The target is a type II toxin-antitoxin system RelE/ParE family toxin from Pseudomonadota.

Target sequence: MRLVWSAMARNDRLRIMTVVAQDNPAAAVALDEAFRDKARRAARNPRLYKPGRCIETHEIVVTPNYVMIYQVQEDEVEILRILHARQQWP

Starting nanobody: QVQLVESGGGSVQAGGSLRLSCAASGNVSSLDMMGWFRQGPGKEREGVASIFTPDGRPYYTDSVKGRFTISQDNAKNTIYLQMNSLKPEDTAMYFCAGVNFILRVQRGRGDADYWGRGTQVTVSS

The two are predicted to dock like this:
Amino acid sequence: MRLVWSAMARNDRLRIMTVVAQDNPAAAVALDEAFRDKARRAARNPRLYKPGRCIETHEIVVTPNYVMIYQVQEDEVEILRILHARQQWP
Amino acid sequence: QVQLVESGGGSVQAGGSLRLSCAASGNVSSLDMMGWFRQGPGKEREGVASIFTPDGRPYYTDSVKGRFTISQDNAKNTIYLQMNSLKPEDTAMYFCAGVNFILRVQRGRGDADYWGRGTQVTVSS
């Protein structure tokens, strides 16, 4: 299926990269590669990750601290947001 | 907390139209998605339509595509469901629902985090 990133999800990626790279640039790159790789896996197998709480939404646990939310439509998987689990929330 | 209040339900003959509204109040900035679920007599609750509130992208279950339209007015913290070409099988209690993705990550249960009381839609043949 086609992979699409919402504007919000692209901004989330940038914000997370910026914050993590301040402390550990290598960890930031590895984390962003994990976001990309897991999103591509979801596009190949949309039912791979657990169902979400809303119509046709699903969650990808990328690390214990980061979760992606995606929605499945007829021809595409769209990444809607990337969220930090509450431990690091300001 | 978020409160959701539906309105616009009623009775209509097949082929008719109704427009539902759902006004959100309280901590509305916590809502990432809003949408509509319905439950017909003797049936399980099912999703109908949803909207991703930051960009207004809609989603519809197959049985309503082309007939129903979800929309939002962010200034009023309100979503709408325009229901056209109504059929008797659309008869149900319609519930407004709200989703906070952070709560979803931490709690993981149910279809939504906030629910309205529902508004009845009845379509007669």

Every structure here, and every gain, loss or tie in binding, was computed rather than measured.

Round 1 made R104G and D111S in the binder's CDR3 (numbering runs sequentially along each chain). R104 had formed a salt bridge with target E59, while D111 only grazed target R53 and C54. The pair was evaluated for binding, and the prediction was favorable, so it became the parent. G104 and S111 made little contact themselves, but the backbone of binder G110 and A112 now hydrogen-bonded to target R53, and binder Q106 to the backbone of target A85. Glycine may have let the loop settle differently, though either mutation could have been responsible.

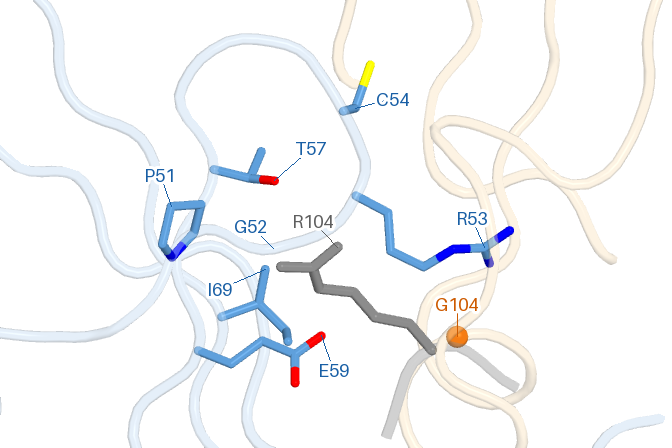
R104G near target R53 and E59, with the old side chain in gray, the new one in orange and target residues in blue. In every panel, a dashed line is a polar contact in that particular model; the description keeps to bonds found in a majority of the models.

Round 2 tried S50D and Y59E in CDR2. S50 had lightly touched target C54, I55 and Q71, and Y59 had rested against target I55, E56, Q71 and Q73. The mutations seemed to diminish predicted affinity sharply, and no reliable binding pose emerged. Losing an aromatic ring while adding negative charge near target E56 and the hydrophobic I55 was a plausible cause.

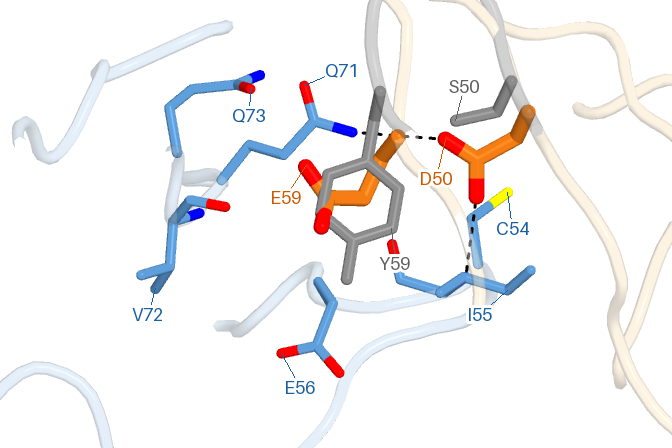
Y59E and S50D with target I55, E56, Q71 and Q73.

Round 3 combined D32E in CDR1 with I102R in CDR3. D32 had a salt bridge to target R81, and I102 lay against target L83, Q87 and W89. This left the nanobody a weaker binder in the prediction. E32 kept the bridge, but R102 gave up the packing and put a positive charge near target R81. Binder Q106 also lost its hydrogen bonds to the backbone of target A85 and Q87. The arginine looked the likelier problem in this setting, although it was not tested alone.

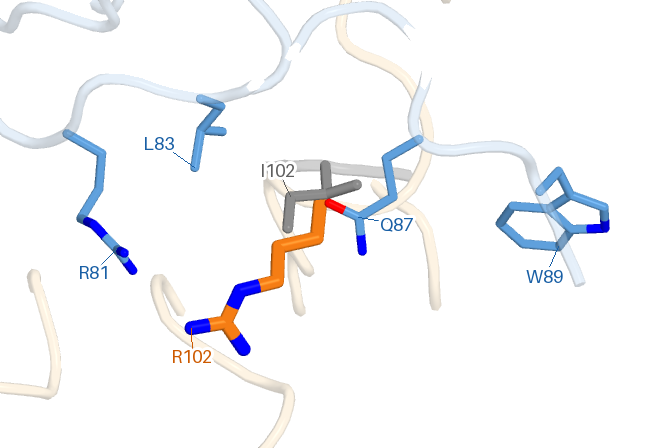
I102R with target R81, L83, Q87 and W89.

Round 4 made R57N and P58E in CDR2. R57 had formed salt bridges with target E76 and E78 and a hydrogen bond with target Q71, while the backbone of P58 bonded to target Q73. Swapped into the parent, the pair impaired predicted binding, and the complex could not be modelled with confidence. The mutations removed a positive charge and added a negative one beside an acidic patch, which probably explained the loss.

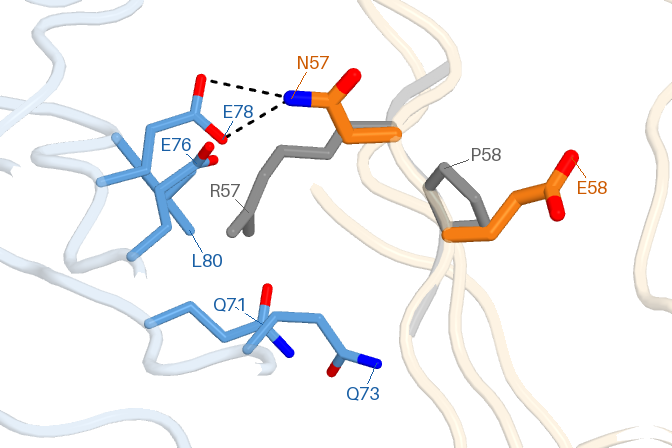
R57N and P58E with target Q71, Q73, E76 and E78.

Round 5 paired P54N with R57Y, again in CDR2. P54 had sat against M8 on a target helix, and R57 held the same acidic patch. With these mutations, the nanobody was expected to bind much less readily. There was no dependable pose to inspect. Tyrosine cannot replace arginine's charge pairing, and asparagine is a more polar, more flexible partner for methionine than proline, so both may have contributed.

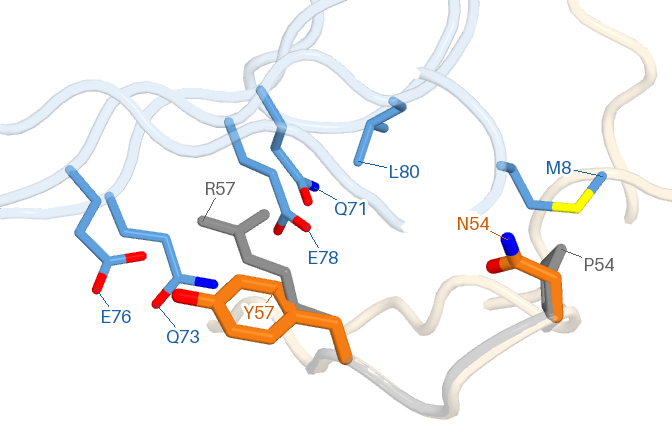
R57Y and P54N laid onto the parent's pose, with target M8, E76 and E78.

Round 6 tested L103R and S111P in CDR3. L103 had leaned on target W89, and S111 only brushed target R53 and C54. The variant was no different from the parent in predicted binding and was not kept. R103 left W89 and just reached target R53, P111 stayed in light contact, and the backbone of binder R109 lost its hydrogen bond to R53. The leucine's contact with W89 was apparently dispensable, unless the proline offset its loss.

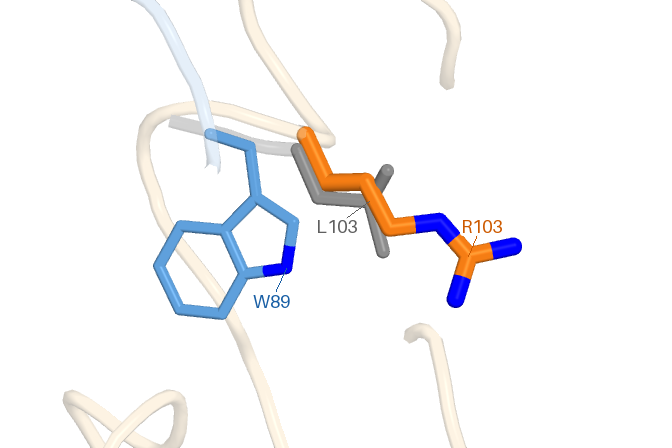
L103R with target W89.

Round 7 made G104L and Q106R in CDR3. G104 had been in faint contact with target R53, and Q106 hydrogen-bonded to the backbone of target A85 and Q87. The computed call on binding was strongly unfavorable, with no convincing pose. Leucine may have restricted the loop, and arginine may have fitted poorly into glutamine's place near target R86. Size at 104 was an incomplete explanation, since the starting design had accommodated arginine there.

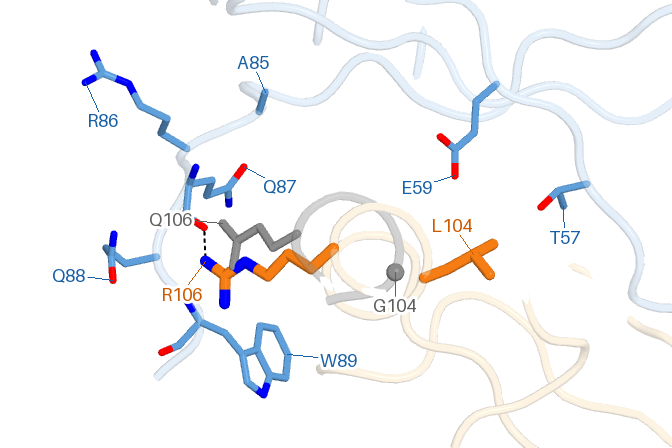
Q106R and G104L with target E59 and the stretch from A85 to W89.

Round 8 tried F101Y and R109N in CDR3. F101 had nestled among I69, L80, R81 and L83 on the target's strands, and the backbone of R109 bonded to target R53. The mutations seemed to cut predicted affinity severely and left no trustworthy pose. I would suspect the tyrosine, because a hydroxyl is costly to bury in a mostly hydrophobic site, and the R109 bond had already been lost harmlessly in round 6.

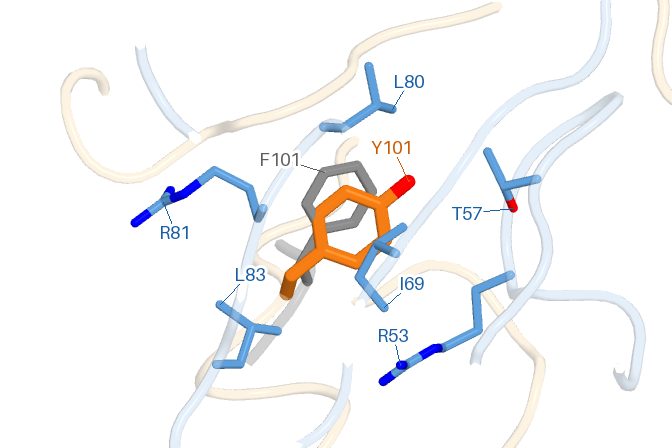
F101Y with target I69, L80, R81 and L83.

Round 9 introduced S111E and D113E in CDR3. S111 had only skimmed target R53 and C54, whereas D113 made a salt bridge with R53. The pair left the nanobody a weaker predicted binder. E111 had no persistent contact, and E113 lay against R53 without forming the bridge. Binder P58, Y59 and R109 also lost contacts. Keeping the charge at 113 was apparently not enough, perhaps because the longer side chain misplaced it.

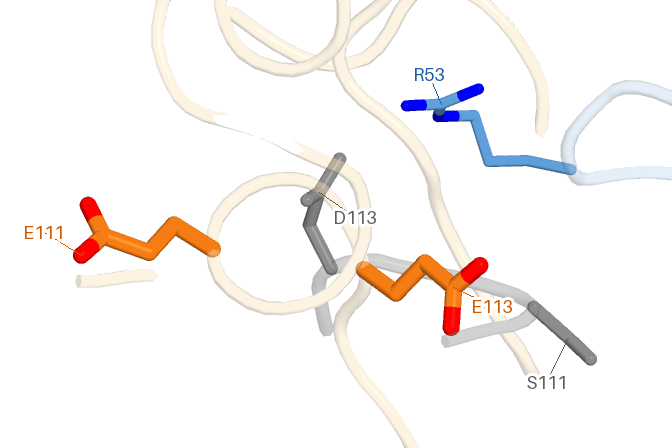
D113E and S111E with target R53.

Round 10 combined S50G in CDR2 with G110I in CDR3. S50 had been just within reach of target C54, I55 and Q71, and G110 bonded to target R53 through its backbone. Placed in the parent, the mutations impaired modelled binding, and the pose became uncertain. A branched isoleucine may have been unable to adopt the glycine's backbone shape, though S50G could also have mattered.

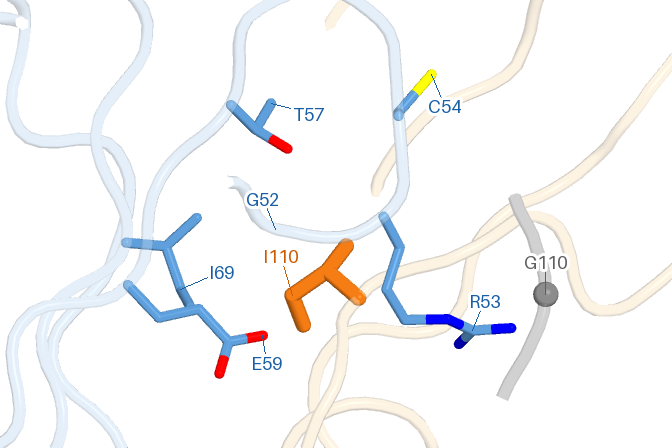
G110I laid onto the parent's pose, with target G52, R53 and C54.

Round 11 made S50Y and Y59T in CDR2, changing the serine that grazed target C54, I55 and Q71 and the tyrosine that covered target I55, E56, Q71 and Q73. The nanobody was predicted to bind about as before, so the parent stayed. Y50 packed against C54 and I55, while T59 touched I55 and hydrogen-bonded to Q71. A backbone bond to target R53 appeared at binder N100 as those from G110 and A112 disappeared. The new ring at 50 may have compensated for the one removed at 59.

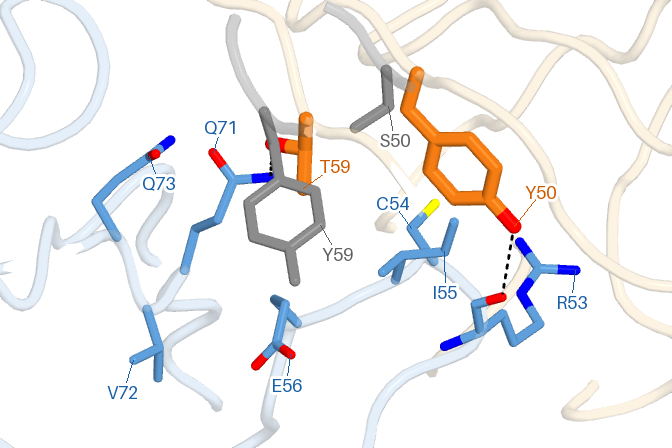
Y59T and S50Y with target C54, I55, E56 and Q71.

Round 12 tested P54Y and Y59L in CDR2. P54 had contacted target M8, and Y59 the surface around target I55 and Q71. This variant was a far weaker binder than the parent in the prediction and found no settled pose. Tyrosine may have been a poor fit for the proline's spot, and this time nothing at 50 made up for the missing ring at 59.

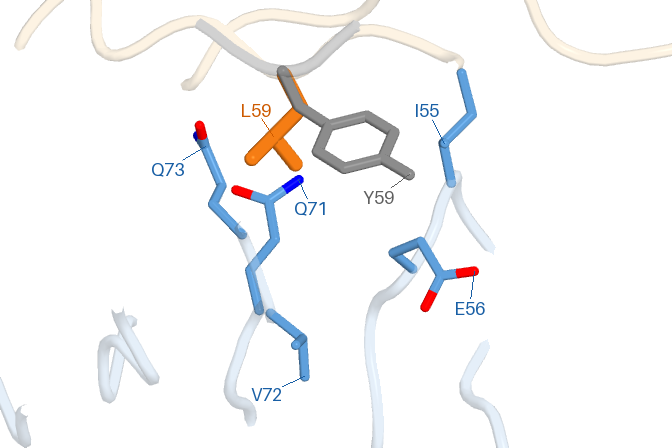
Y59L laid onto the parent's pose, with target I55, E56, Q71 and Q73.

Round 13 brought together D32E, I102R and S111P. D32 had paired with target R81, I102 had packed against target L83, Q87 and W89, and S111 had brushed target R53 and C54. The predicted effect on binding was unfavorable. As in round 3, E32 kept its bridge, R102 sat near the like-charged R81, and binder Q106 lost its hydrogen bonds. Binder L103 also came off target W89. P111 made only light contact and did not rescue the other two mutations.

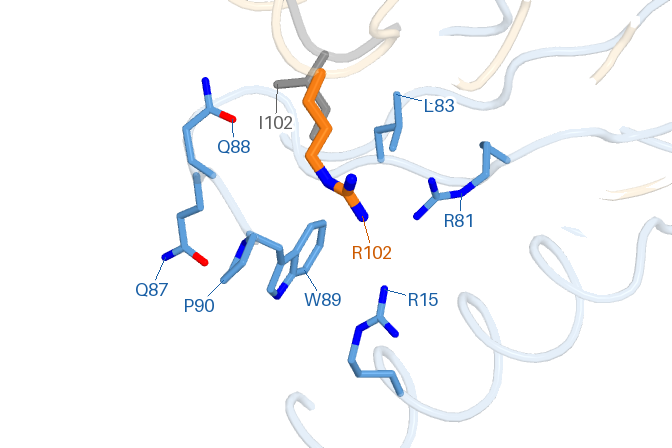
I102R with target R81, L83, Q87 and W89.

Round 14 combined D55N in CDR2 with I102R and R109G in CDR3. D55 had sat near the like-charged target E78, I102 against target L83, Q87 and W89, and the R109 backbone had bonded to target R53. The set seemed to lower predicted affinity and gave no clear pose. Any relief of repulsion at 55 was apparently insufficient, and without contacts the loss could not be pinned on one mutation.

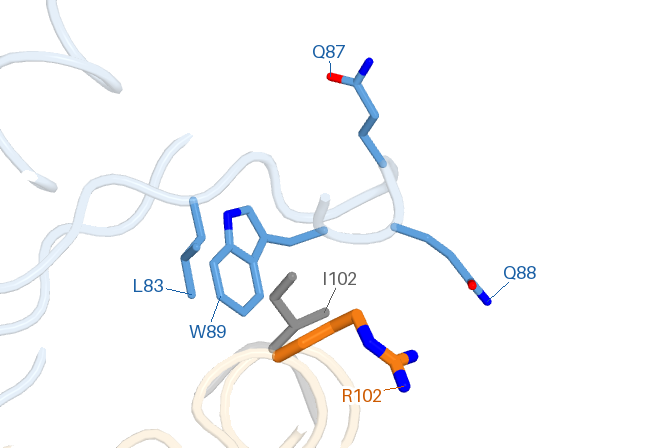
I102R with target L83, Q87, Q88 and W89.

Round 15 made D55N, I102R and S111P. Again, D55 had been close to target E78, I102 had rested on the patch around target L83, and S111 had skimmed target R53 and C54. These mutations left the nanobody a stronger predicted binder, and it became the parent. N55 removed the charge conflict, R102 packed against L83 while still near target R81, and P111 formed a backbone-to-backbone hydrogen bond with C54. Binder F37, S50 and V99 gained packing on target C54, I55 and R53, respectively.

Only S111P in place of R109G separated this from round 14, and only D55N in place of D32E from round 13. Charge relief and a stiffer CDR3 may therefore have worked together, while R102 may simply have been tolerated.

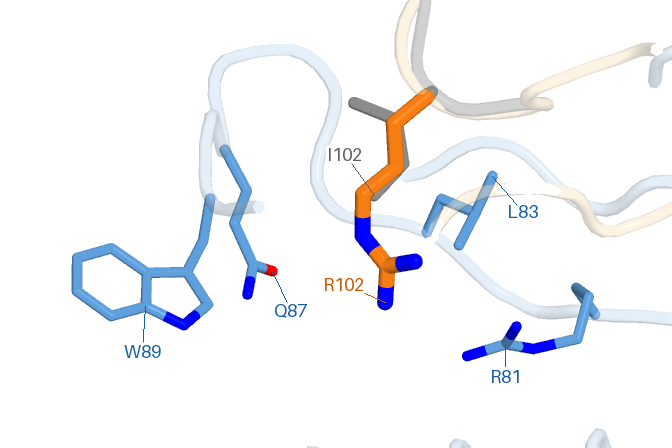
I102R with target R81, L83, Q87 and W89.

Round 16 applied N27S and D32T in CDR1 and P54V in CDR2. N27 had no lasting target contact, D32 bridged to target R81, and P54 touched target M8. Swapped into the new parent, they greatly impaired predicted binding, and no credible pose remained. Threonine could not keep the salt bridge, and valine may have altered the loop's shape. Every replacement of P54 had now accompanied a large loss, though always alongside other mutations.

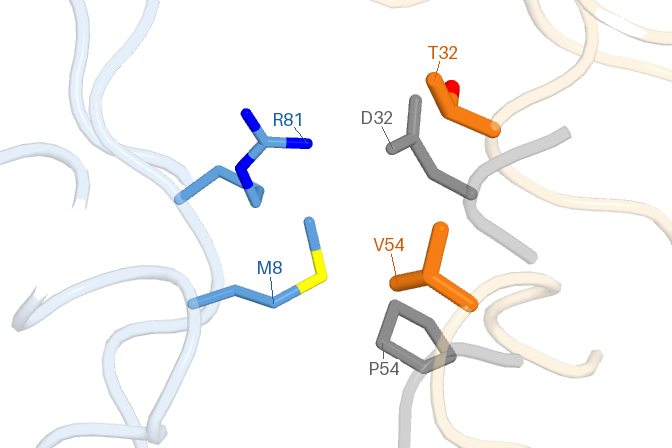
P54V and D32T with target M8 and R81.

Round 17 made D32E in CDR1 and R109G in CDR3. D32 still paired with target R81, while R109 by now only grazed target R53. The nanobody was predicted to bind more readily, and both mutations were kept. E32 preserved the bridge and G109 remained in light contact. Binder R57 gained packing on target E76, and binder F101 traded contact with target R81 for R53. These small shifts did not clearly explain the gain. Both mutations had appeared in earlier losses, so their effect probably depended on the surrounding sequence.

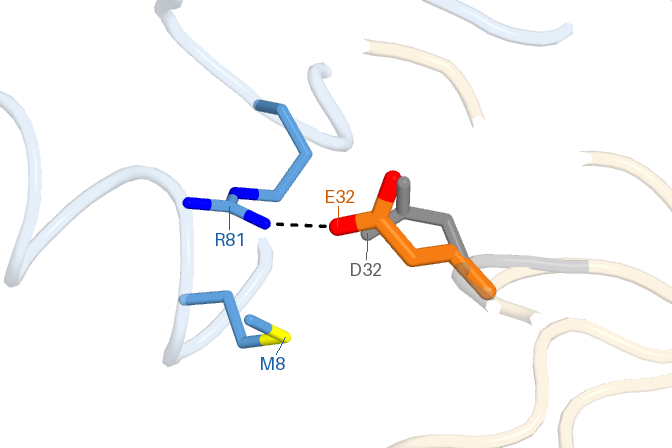
D32E with target M8 and R81.

The round 17 design was the best overall, carrying D32E, D55N, I102R, R104G, R109G and D111P relative to the start. Its predicted binding was far better than the starting nanobody's, though the modelled interface was only moderately confident.

Final sequence: QVQLVESGGGSVQAGGSLRLSCAASGNVSSLEMMGWFRQGPGKEREGVASIFTPNGRPYYTDSVKGRFTISQDNAKNTIYLQMNSLKPEDTAMYFCAGVNFRLGVQRGGGPADYWGRGTQVTVSS

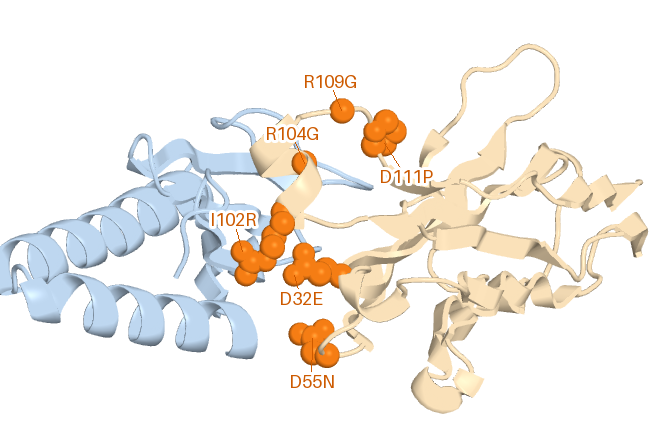
The final complex, with the target in pale blue, the binder in pale orange and side chains that differ from the start as orange spheres.

For this target, the predictions favored complementary charges on the binder: an acid at 32 for target R81, arginine at 57 for target E76 and E78, aspartate at 113 for target R53, and neutral asparagine at 55 beside E78. They favored phenylalanine at 101 against target I69 and L80, proline at 54 against target M8, and an aromatic ring at 59, or alternatively 50, over target I55. Binder M33, F37, F52 and V105 supplied further packing but were never varied. In CDR3, the best design had glycines at 104, 109 and 110 and proline at 111, with the backbone of 110 to 112 hydrogen-bonding to target R53 and C54.

The predictions argued against acids at binder 50, 58 and 59, a hydroxyl at 101, leucine at 104, isoleucine at 110, and replacing P54, R57 or Q106. Arginine at 102 fared well only together with N55 and P111. Since no mutation was made alone, these preferences were best supported in the combinations tested.